# Mutating an antibody Fv against a frataxin-like protein

The target was a frataxin-like protein from Holospora.

Target sequence: MFAEFAQILLDEIFSRIHAFESILSWDINERSGVLEVKIPAVPSVYLIHQHNTLEQIWLSSPLSGGWHFTFDASSNTWYDTRKKYPFFLMLFSEFKPHIPKSLWIDSLLKEHKVSV

Starting Fv (heavy chain HC, light chain LC, each numbered sequentially): VH: QVQLQQSDAELVKPGASVKISCKASGYTFTLQAMHWAKQKPEQGLEWIGYIFAEYNVIKYNEKFKGKATLTADKSSSTAYMQLNSLTSEDSAVYFCKRLRYFHWGQGTTLTVSS VL: DIQMTQSPASLSVSVGETVTITCRASENINDNLAWYQQKQGKSPQLLVYAASNLRDGVPSRFSGSGSGTQYSLKINSLQSEDFGSYYCQHFKKLRLTFGGGTRLEIK

Here is the predicted structure of the unmutated complex.
């Protein structure tokens, strides 16, 4: 259950941002359980990976540091373990300054319920 | 529940065109790529291409350029594939699919016959 | 473009036997590979994703293994319901590639 929801989360993130490789020169690399996002203006990379033992998604943000998200099955949503901050809200708020207004849509910030 | 509902089977004459639909529900259609695949009984599965509706990004397998045209209607959450200049080689089952691994449509059988 | 070579193209085997199906990629695909089972007239059904993760509800007699360019699906103690077609699929940057398929027939 966790592994499938984690794979879906990584695929949803990639799907939301993949066009920015060609349009904005973002460098997005993926491998099993890992997504790396390099934004040209940001000195370091966003690293998003699944932590199977803890059943968490871990995010290393060059702007805000480490985040650990757990899946809430009742809402089908990923929340930070400490602040209960929704995953997509956190990530896309940090991405927003790097996405031109003409490409931005507010639904990028919204949680989608993860479904299999 | 994610559902991908494809249009009904088609029987068409050689030289005609057909437009197959895939209606998506249970997720945000415009923010995920919709893929299409072809399956002939003896040749297995072939990837045709994808459409990412929000930014109108479309990619084709080179084999299907000029044969297939992918479009989407964002307001109805429906992806379309048009196949042109049909021949018997286009007789197949066509699937829509979302995400890397999960969720397939039920398939649409196309029969091209004189 | 990445080429996927799936073998064998077909097998006739008896219930209880162990079967191995392989996929070779033309370049390293970093475990971005799935295995599907397909029954006649049905959509493909996911068995294994990310090379080795068994989908919930799939019997434990199925397993995926491999890395780099070489991947395998193994079926231990084959059951009569396991006959059908099997496909590997890789995924990279929203491009899909399918192996040629393996038809598994019960002797």
């Amino acid at each position: 259950m966790f592994a499938e929801f984690a794979q879906i989360l990584l695929d949803e993130i990639f799907s939301r941002i993949h066009a920015f490789e060609s349009i904005l020169s973002w460098d997005i690399n993926e491998r099993s359980g890992v997504l790396e996002v390099k934004i040209p203006a940001v000195p370091s990379v966003y690293l998003i990976h699944q932590h199977n033992t803890l059943e968490q998604i871990w995010l290393s943000s060059p702007l805000s540091g480490g985040w650990h998200f757990t899946f809430d099955a009742s809402s089908n949503t990923w929340y930070d373990t400490r602040k209960k901050y929704p995953f997509f809200l956190m990530l896309f708020s940090e991405f927003k300054p790097h996405i031109p207004k003409s490409l931005w849509i507010d639904s990028l910030l919204k949680e989608h319920k993860v479904s299999v | 529940q994610v559902q991908l509902q494809q249009s009904d089977a088609e029987l068409v004459k050689p030289g005609a065109s057909v437009k197959i639909s895939c209606k998506a529900s249970g997720y945000t259609f415009t923010l995920q790529a919709m893929h299409w695949a072809k399956q002939k009984p003896e040749q297995g599965l072939e990837w045709i291409g994808y459409i990412f509706a929000e930014y109108n990004v479309i990619k084709y397998n080179e084999k299907f350029k000029g044969k297939a045209t992918l479009t989407a209607d964002k307001s109805s959450s429906t992806a379309y594939m048009q196949l042109n200049s049909l021949t018997s080689e286009d007789s197949a089952v066509y699937f829509c699919k979302r995400l890397r691994y999960f969720h397939w449509g039920q398939g649409t059988t196309l029969t091209v016959s004189s | 473009d990445i080429q996927m070579t799936q073998s064998p193209a077909s097998l006739s085997v008896s219930v209880g036997e162990t079967v191995t199906i392989t996929c070779r990629a033309s370049e390293n695909i970093n475990d971005n590979l799935a295995w599907y089972q397909q029954k006649q007239g049905k959509s493909p059904q996911l068995l294994v994703y990310a090379a080795s993760n068994l989908r919930d509800g799939v019997p434990s007699r199925f397993s995926g293994s491999g890395s780099g360019t070489q991947y395998s699906l193994k079926i231990n103690s084959l059951q009569s319901e396991d006959f059908g077609s099997y496909y590997c699929q890789h995924f990279k940057k929203l491009r899909l590639t399918f192996g040629g398929g393996t038809r598994l027939e019960i002797k």

All structures and outcomes were computed predictions, and none was confirmed by experiment.

## Step 1

The HC L31A + LC Y49W + LC F91Y + LC L94I change was predicted to hurt binding severely. HC L31 had hydrogen-bonded through its backbone to the target's S15 and packed against its R16 and S107, which alanine only grazed. LC W49 met target Q7 instead of A3 and E4, and the antibody shifted. The starting design remained the template, the basis for the next step.

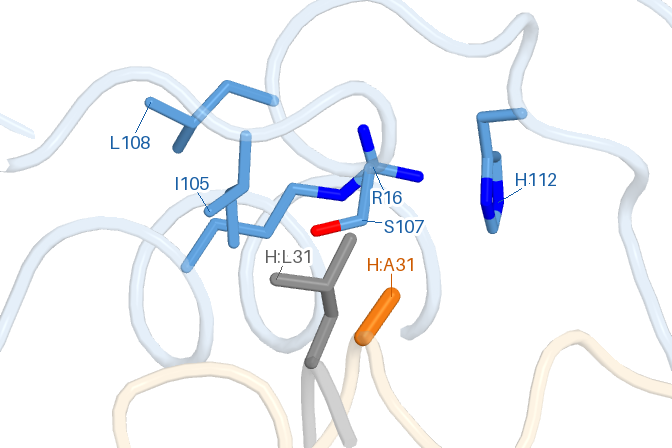
HC L31A near target R16, I105, S107 and L108, with the old side chain gray, the new one orange and target residues blue. Throughout, dashed lines are the polar contacts of just the one model drawn; the text counts only contacts that most of the models share.

## Step 2

With HC G26D + HC Y50P + LC D56T + LC K92G, predicted binding fell sharply, and the template was kept. LC T56 removed a negative charge beside target E4 but lost the hydrogen bond to M1. The other positions had made little contact, so proline and the glycine exchanges may have disturbed loop shapes.

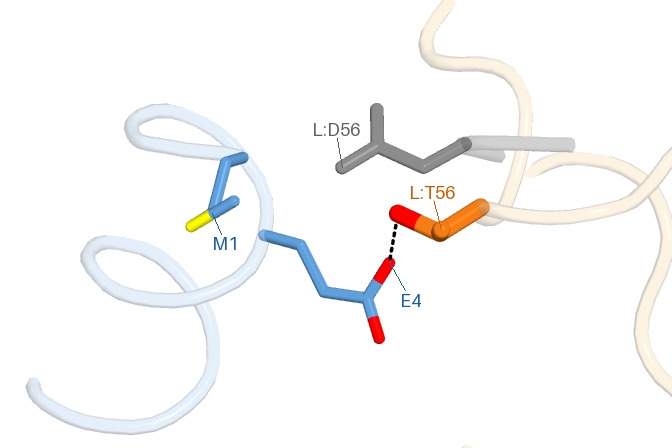
LC D56T beside target M1 and E4.

## Step 3

For HC T28I + HC F102Y, the binding prediction improved relative to the template. HC T28 had only brushed target H112, whereas the larger, nonpolar isoleucine packed against S107 and K110. HC Y102 preserved the ring's packing on target E4 and I8 and added a hydrogen bond to E4. Either could have helped, and both entered the template.

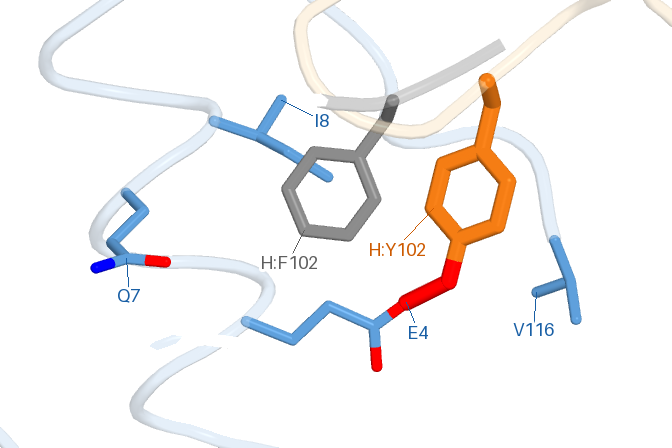
HC F102Y with target E4, Q7, I8 and V116.

## Step 4

The HC Y55F + LC L94G variant was predicted to be an impaired binder and was dropped. HC F55 still lay against target F20 and L103 but lacked the hydroxyl that had bonded to the L103 backbone. Glycine at LC 94 gave up leucine's packing on target F14, S15 and H18. Both losses plausibly contributed.

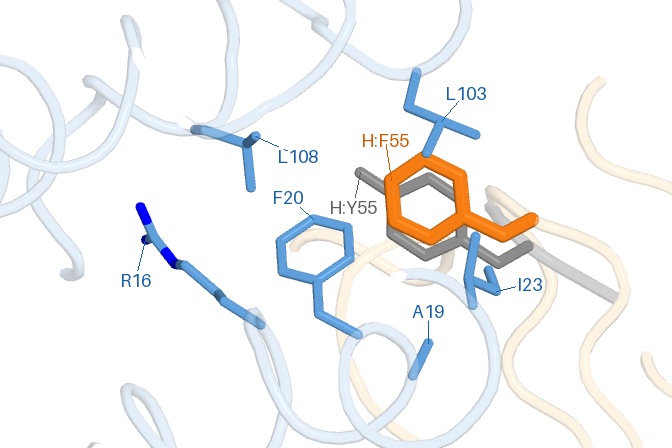
HC Y55F among target A19, F20, I23 and L103.

## Step 5

Computed against the template, HC Q32V + HC Y101F was strongly negative for binding and was discarded. HC Q32 had hydrogen-bonded to target E12 and H112, and HC Y101 to Q7. Their replacements offered only packing, valine on target S15 and phenylalanine on Q7 and D11, probably a poor trade on this polar surface.

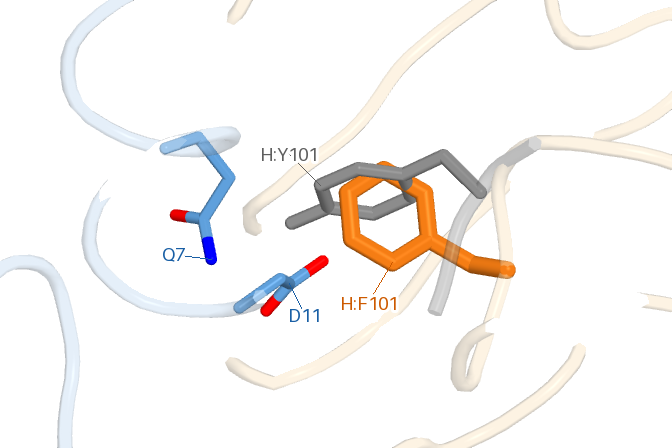
HC Y101F near target Q7 and D11, with the old binder laid onto the new pose.

## Step 6

The HC L31K + HC E54H change was predicted to hurt binding badly, so the template stood. In the template, HC L31 packed on target I105, S107 and L108. Lysine hydrogen-bonded to S107 but lost that packing, suggesting that a charge suited this largely hydrophobic patch poorly. HC H54 touched target I105 as glutamate had.

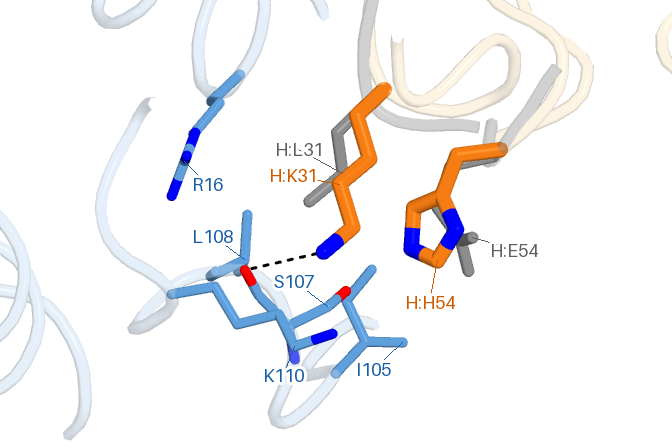
HC L31K + HC E54H near target I105, S107 and L108.

## Step 7

With HC Y55W + LC K93W, predicted binding went far down, and neither mutation was kept. HC W55 retained the bond to the target's L103 backbone and contact with A19 and F20, though it no longer packed on L103. LC W93 kept target F14 but lost E30, an acidic neighbor better matched by lysine. The step could not separate these effects.

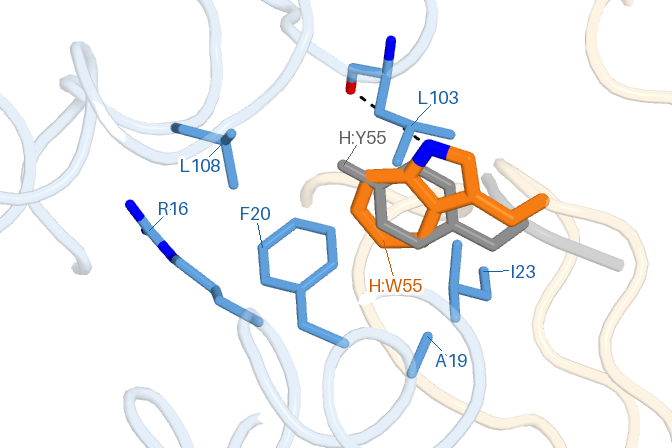
HC Y55W among target A19, F20, I23 and L103.

## Step 8

For HC Y55V + HC R98H, predicted binding was much weaker than the template's, and the pair was dropped. Valine appeared too short to replace the HC Y55 ring, losing both the packing on target A19, F20 and L103 and the backbone bond. HC H98 made no lasting contact, although arginine had only skimmed target H112. The antibody also shifted position.

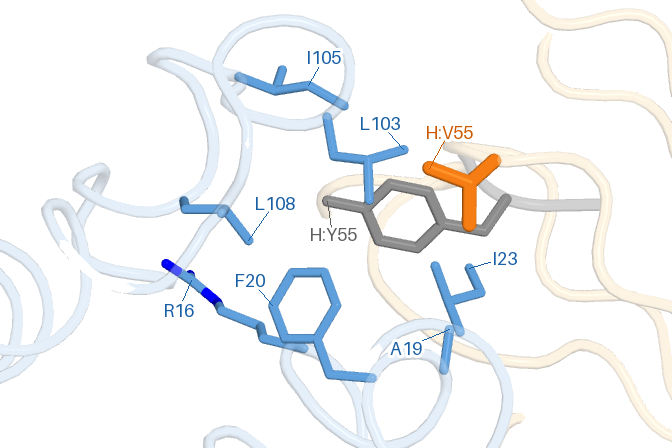
HC Y55V near target A19, F20, L103 and I105.

## Step 9

The HC Y102H + LC K92Y variant was predicted to be a roughly equivalent binder, leaving the template unchanged. Histidine, another polar ring, kept the hydrogen bond to target E4 and the packing on E4 and I8. LC Y92 gained a bond to the target's E30 backbone, but losses elsewhere, including the bond from HC Y101 to Q7, may have offset it.

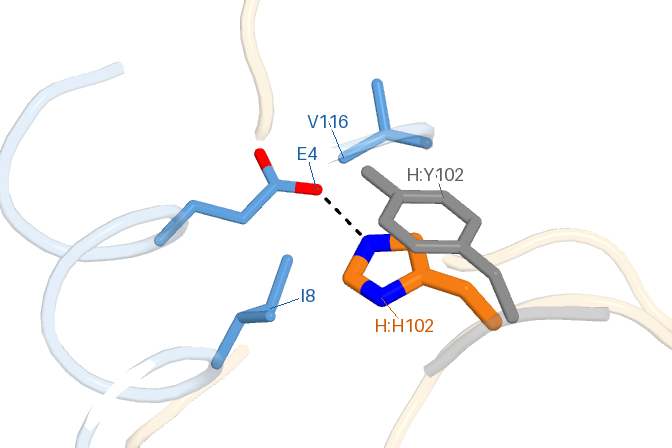
HC Y102H with target E4, I8 and V116.

## Step 10

Computed against the template, HC L31G + HC F52Q + HC L99F + HC R100P was heavily negative for binding and was set aside. Glycine stripped away the HC 31 packing, proline removed the HC 100 salt bridge to target D11, and the binding geometry changed. HC Q52 still touched target H18 and HC F99 reached F14, so the first two losses seemed the likelier causes.

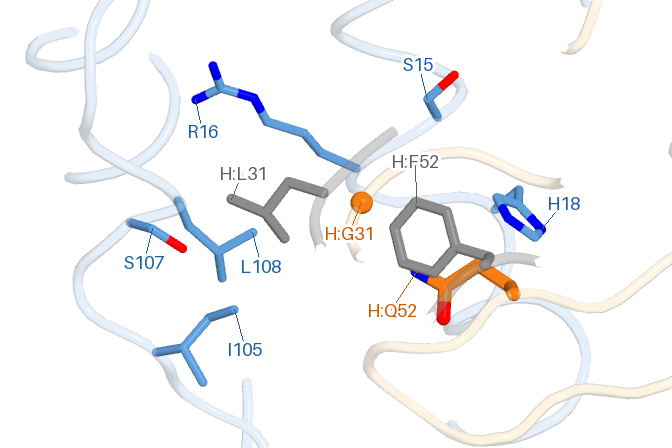
HC L31G + HC F52Q near target S15, H18, I105 and L108.

## Step 11

The HC L31D + HC Y102F change was predicted to hurt binding greatly and was not kept. HC D31 formed a salt bridge with target R16 and a hydrogen bond with S107, yet these apparently could not replace leucine's packing on I105 and L108. The return to HC F102 also removed the hydrogen bond to target E4.

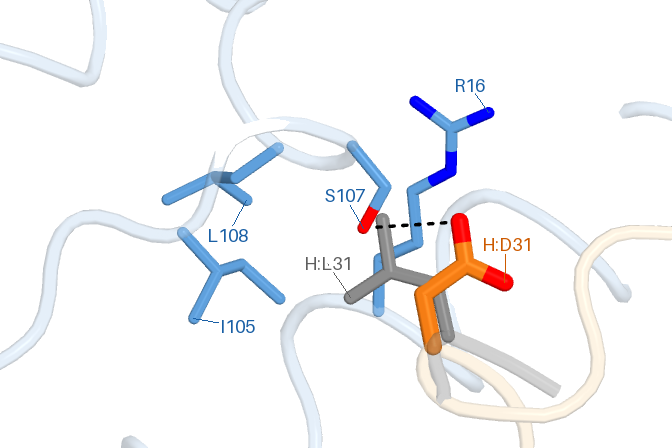
HC L31D near target R16, I105, S107 and L108.

## Step 12

With HC A33I + HC F52Q + HC L99F + LC Y49F, predicted binding went up, and the variant became the template. HC I33 packed on target S15, which alanine had scarcely reached, while HC Q52 traded ring packing for a bond to the S15 backbone. HC F99 extended onto target D11 and F14. LC F49 lost its bond to target M1 but stayed on A3 and E4.

HC F52Q + HC L99F had also appeared in step 10, which strengthened the suspicion that HC L31G or HC R100P had caused that loss.

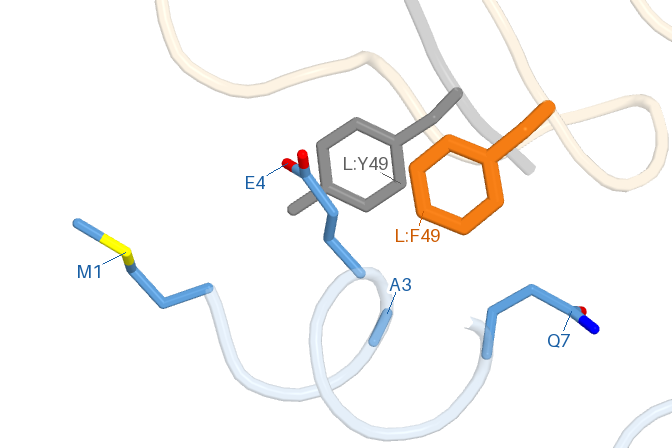
LC Y49F beside target M1, A3, E4 and Q7.

## Step 13

For HC Y27L + LC D56N, predicted binding improved relative to the template, and both were carried forward. LC D56 had placed a negative charge near target E4. Neutral asparagine still packed on M1 and bonded to E4 through its own backbone, plausibly relieving repulsion. However, threonine had also removed that charge in step 2, without rescuing that variant. HC L27 made no stable contact but may have acted indirectly, since nearby HC I33 gained packing on target F14 and H18.

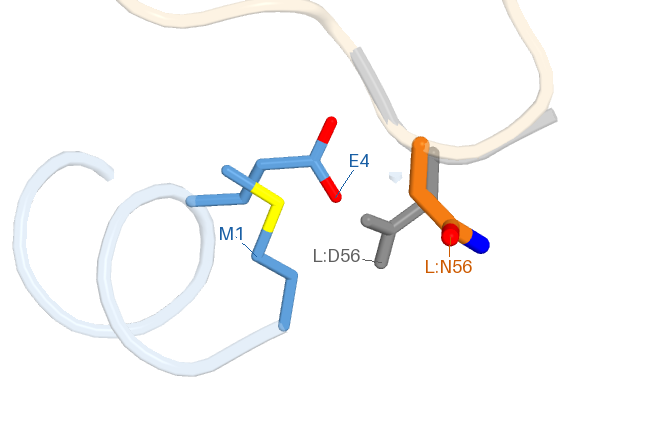
LC D56N beside target M1 and E4.

## Step 14

The LC L54M + LC R55L variant was predicted to bind about as well as the template, which was retained. Both original residues had lain at the fringe of the interface near target E4. LC M54 remained marginal, and LC L55 packed on E4 without evident benefit.

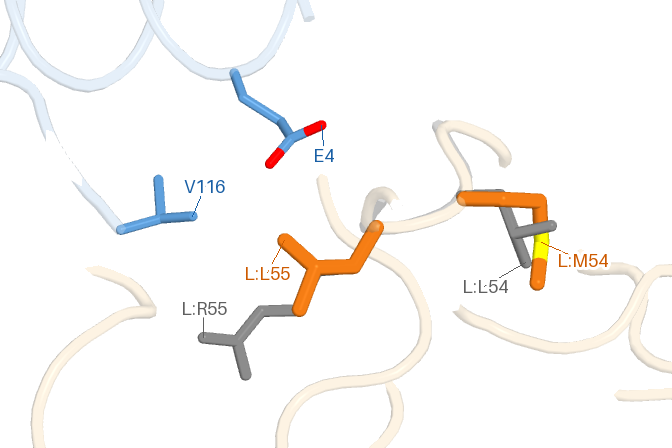
LC L54M + LC R55L near target E4 and V116.

## Step 15

Computed against the template, LC L54Q + LC N56Q was essentially flat for binding and was not adopted. LC Q54 lost only a glancing contact. LC Q56 gave up packing on target M1 but stayed neutral and kept its backbone bond to E4, perhaps all that this position required.

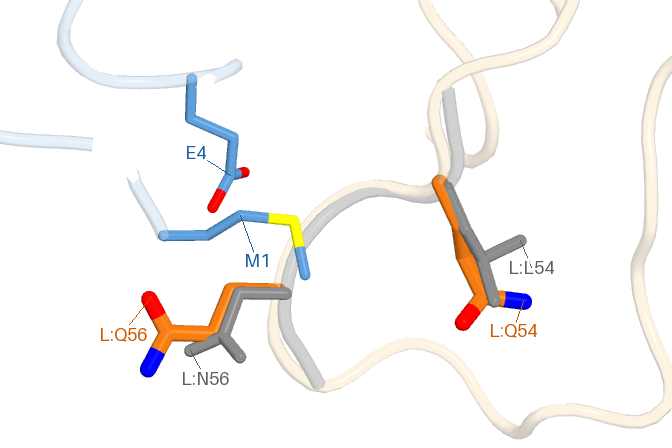
LC L54Q + LC N56Q near target M1 and E4.

## Step 16

The HC Y55W + LC L54D change was predicted to be about neutral for binding, so the template stayed. Tryptophan kept tyrosine's contacts, including the bond to the target's L103 backbone, and extended to I23 and L108. LC D54 had no persistent partner. Tryptophan was therefore tolerated here, suggesting that the loss in step 7 came from LC K93W or depended on the earlier template.

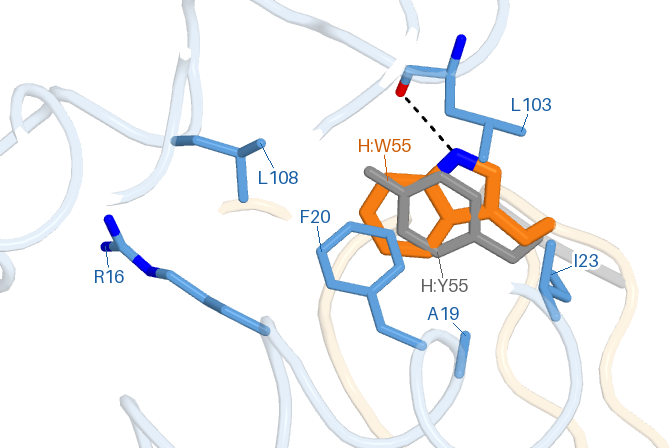
HC Y55W among target A19, F20, I23, L103 and L108.

## Step 17

With HC Q32M + HC Y102H, predicted binding stayed about level, and the template was kept. Methionine lost the HC Q32 bond to target E12, while HC H102 bonded to E4, which tyrosine no longer did in this template. Either these effects balanced or the glutamine bond mattered less than step 5 had suggested.

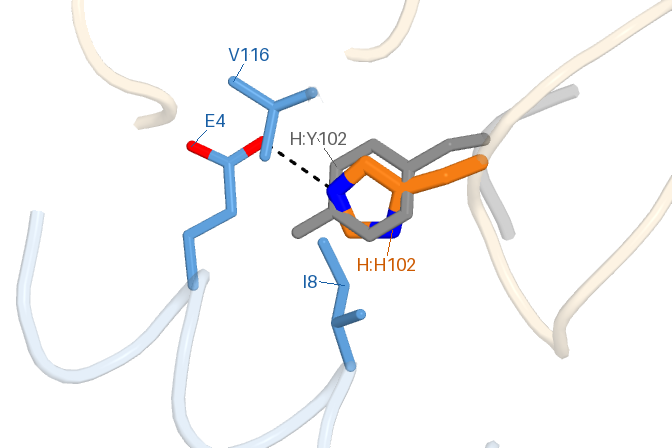
HC Y102H with target E4, I8 and V116.

## Step 18

For HC I33F + HC V57I + HC F99W + HC R100D, predicted binding weakened relative to the template. Aspartate at HC 100 abolished the salt bridges to target D11 and E30 and brought a like charge near them, the most obvious liability. The bulkier rings also touched less, with HC F33 losing target F14 and HC W99 losing D11. HC I57 met target A19 as valine had.

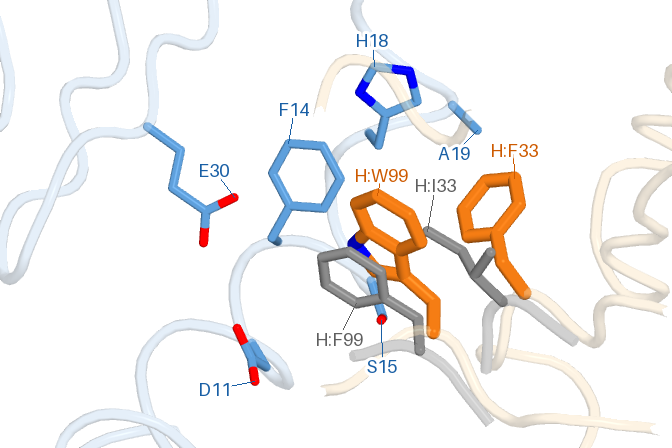
HC I33F + HC F99W near target D11, F14, S15 and H18.

## The final design

The step 13 template was the best overall, with a confidently modelled interface and far better predicted binding than the start. It carried HC Y27L + HC T28I + HC A33I + HC F52Q + HC L99F + HC F102Y + LC Y49F + LC D56N.

Final sequences: VH: QVQLQQSDAELVKPGASVKISCKASGLIFTLQIMHWAKQKPEQGLEWIGYIQAEYNVIKYNEKFKGKATLTADKSSSTAYMQLNSLTSEDSAVYFCKRFRYYHWGQGTTLTVSS VL: DIQMTQSPASLSVSVGETVTITCRASENINDNLAWYQQKQGKSPQLLVFAASNLRNGVPSRFSGSGSGTQYSLKINSLQSEDFGSYYCQHFKKLRLTFGGGTRLEIK

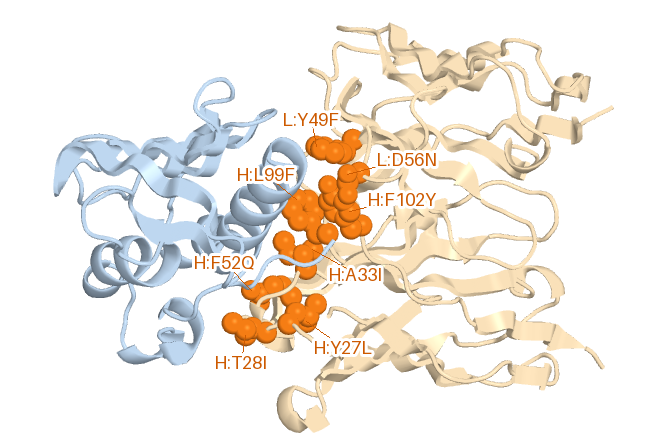
The final complex, with the target pale blue, the binder pale orange and side chains differing from the start as orange spheres.

## What the target wanted

Because mutations always came in groups, these preferences were inferences. The predictions favored leucine at HC 31 against target I105 and L108, and a large, hydrogen-bonding aromatic at HC 55 against F20 and L103. Packing by HC I28 on target S107 and K110, and by HC I33, HC F99 and LC L94 around F14, supported these anchors.

On the acidic surface, the predictions favored arginine at HC 100 for target D11 and E30, a polar ring at HC 102 for E4 and I8, and a neutral amide at LC 56 beside E4. HC Q52 and HC R98 supplied polar partners for target S15 and E12, while LC 54 tolerated varied side chains.

The changes to avoid, on these predictions, were small or charged residues at HC 31, loss of the ring or its hydrogen-bond donor at HC 55, removal of the positive charge at HC 100, and glycine at LC 94.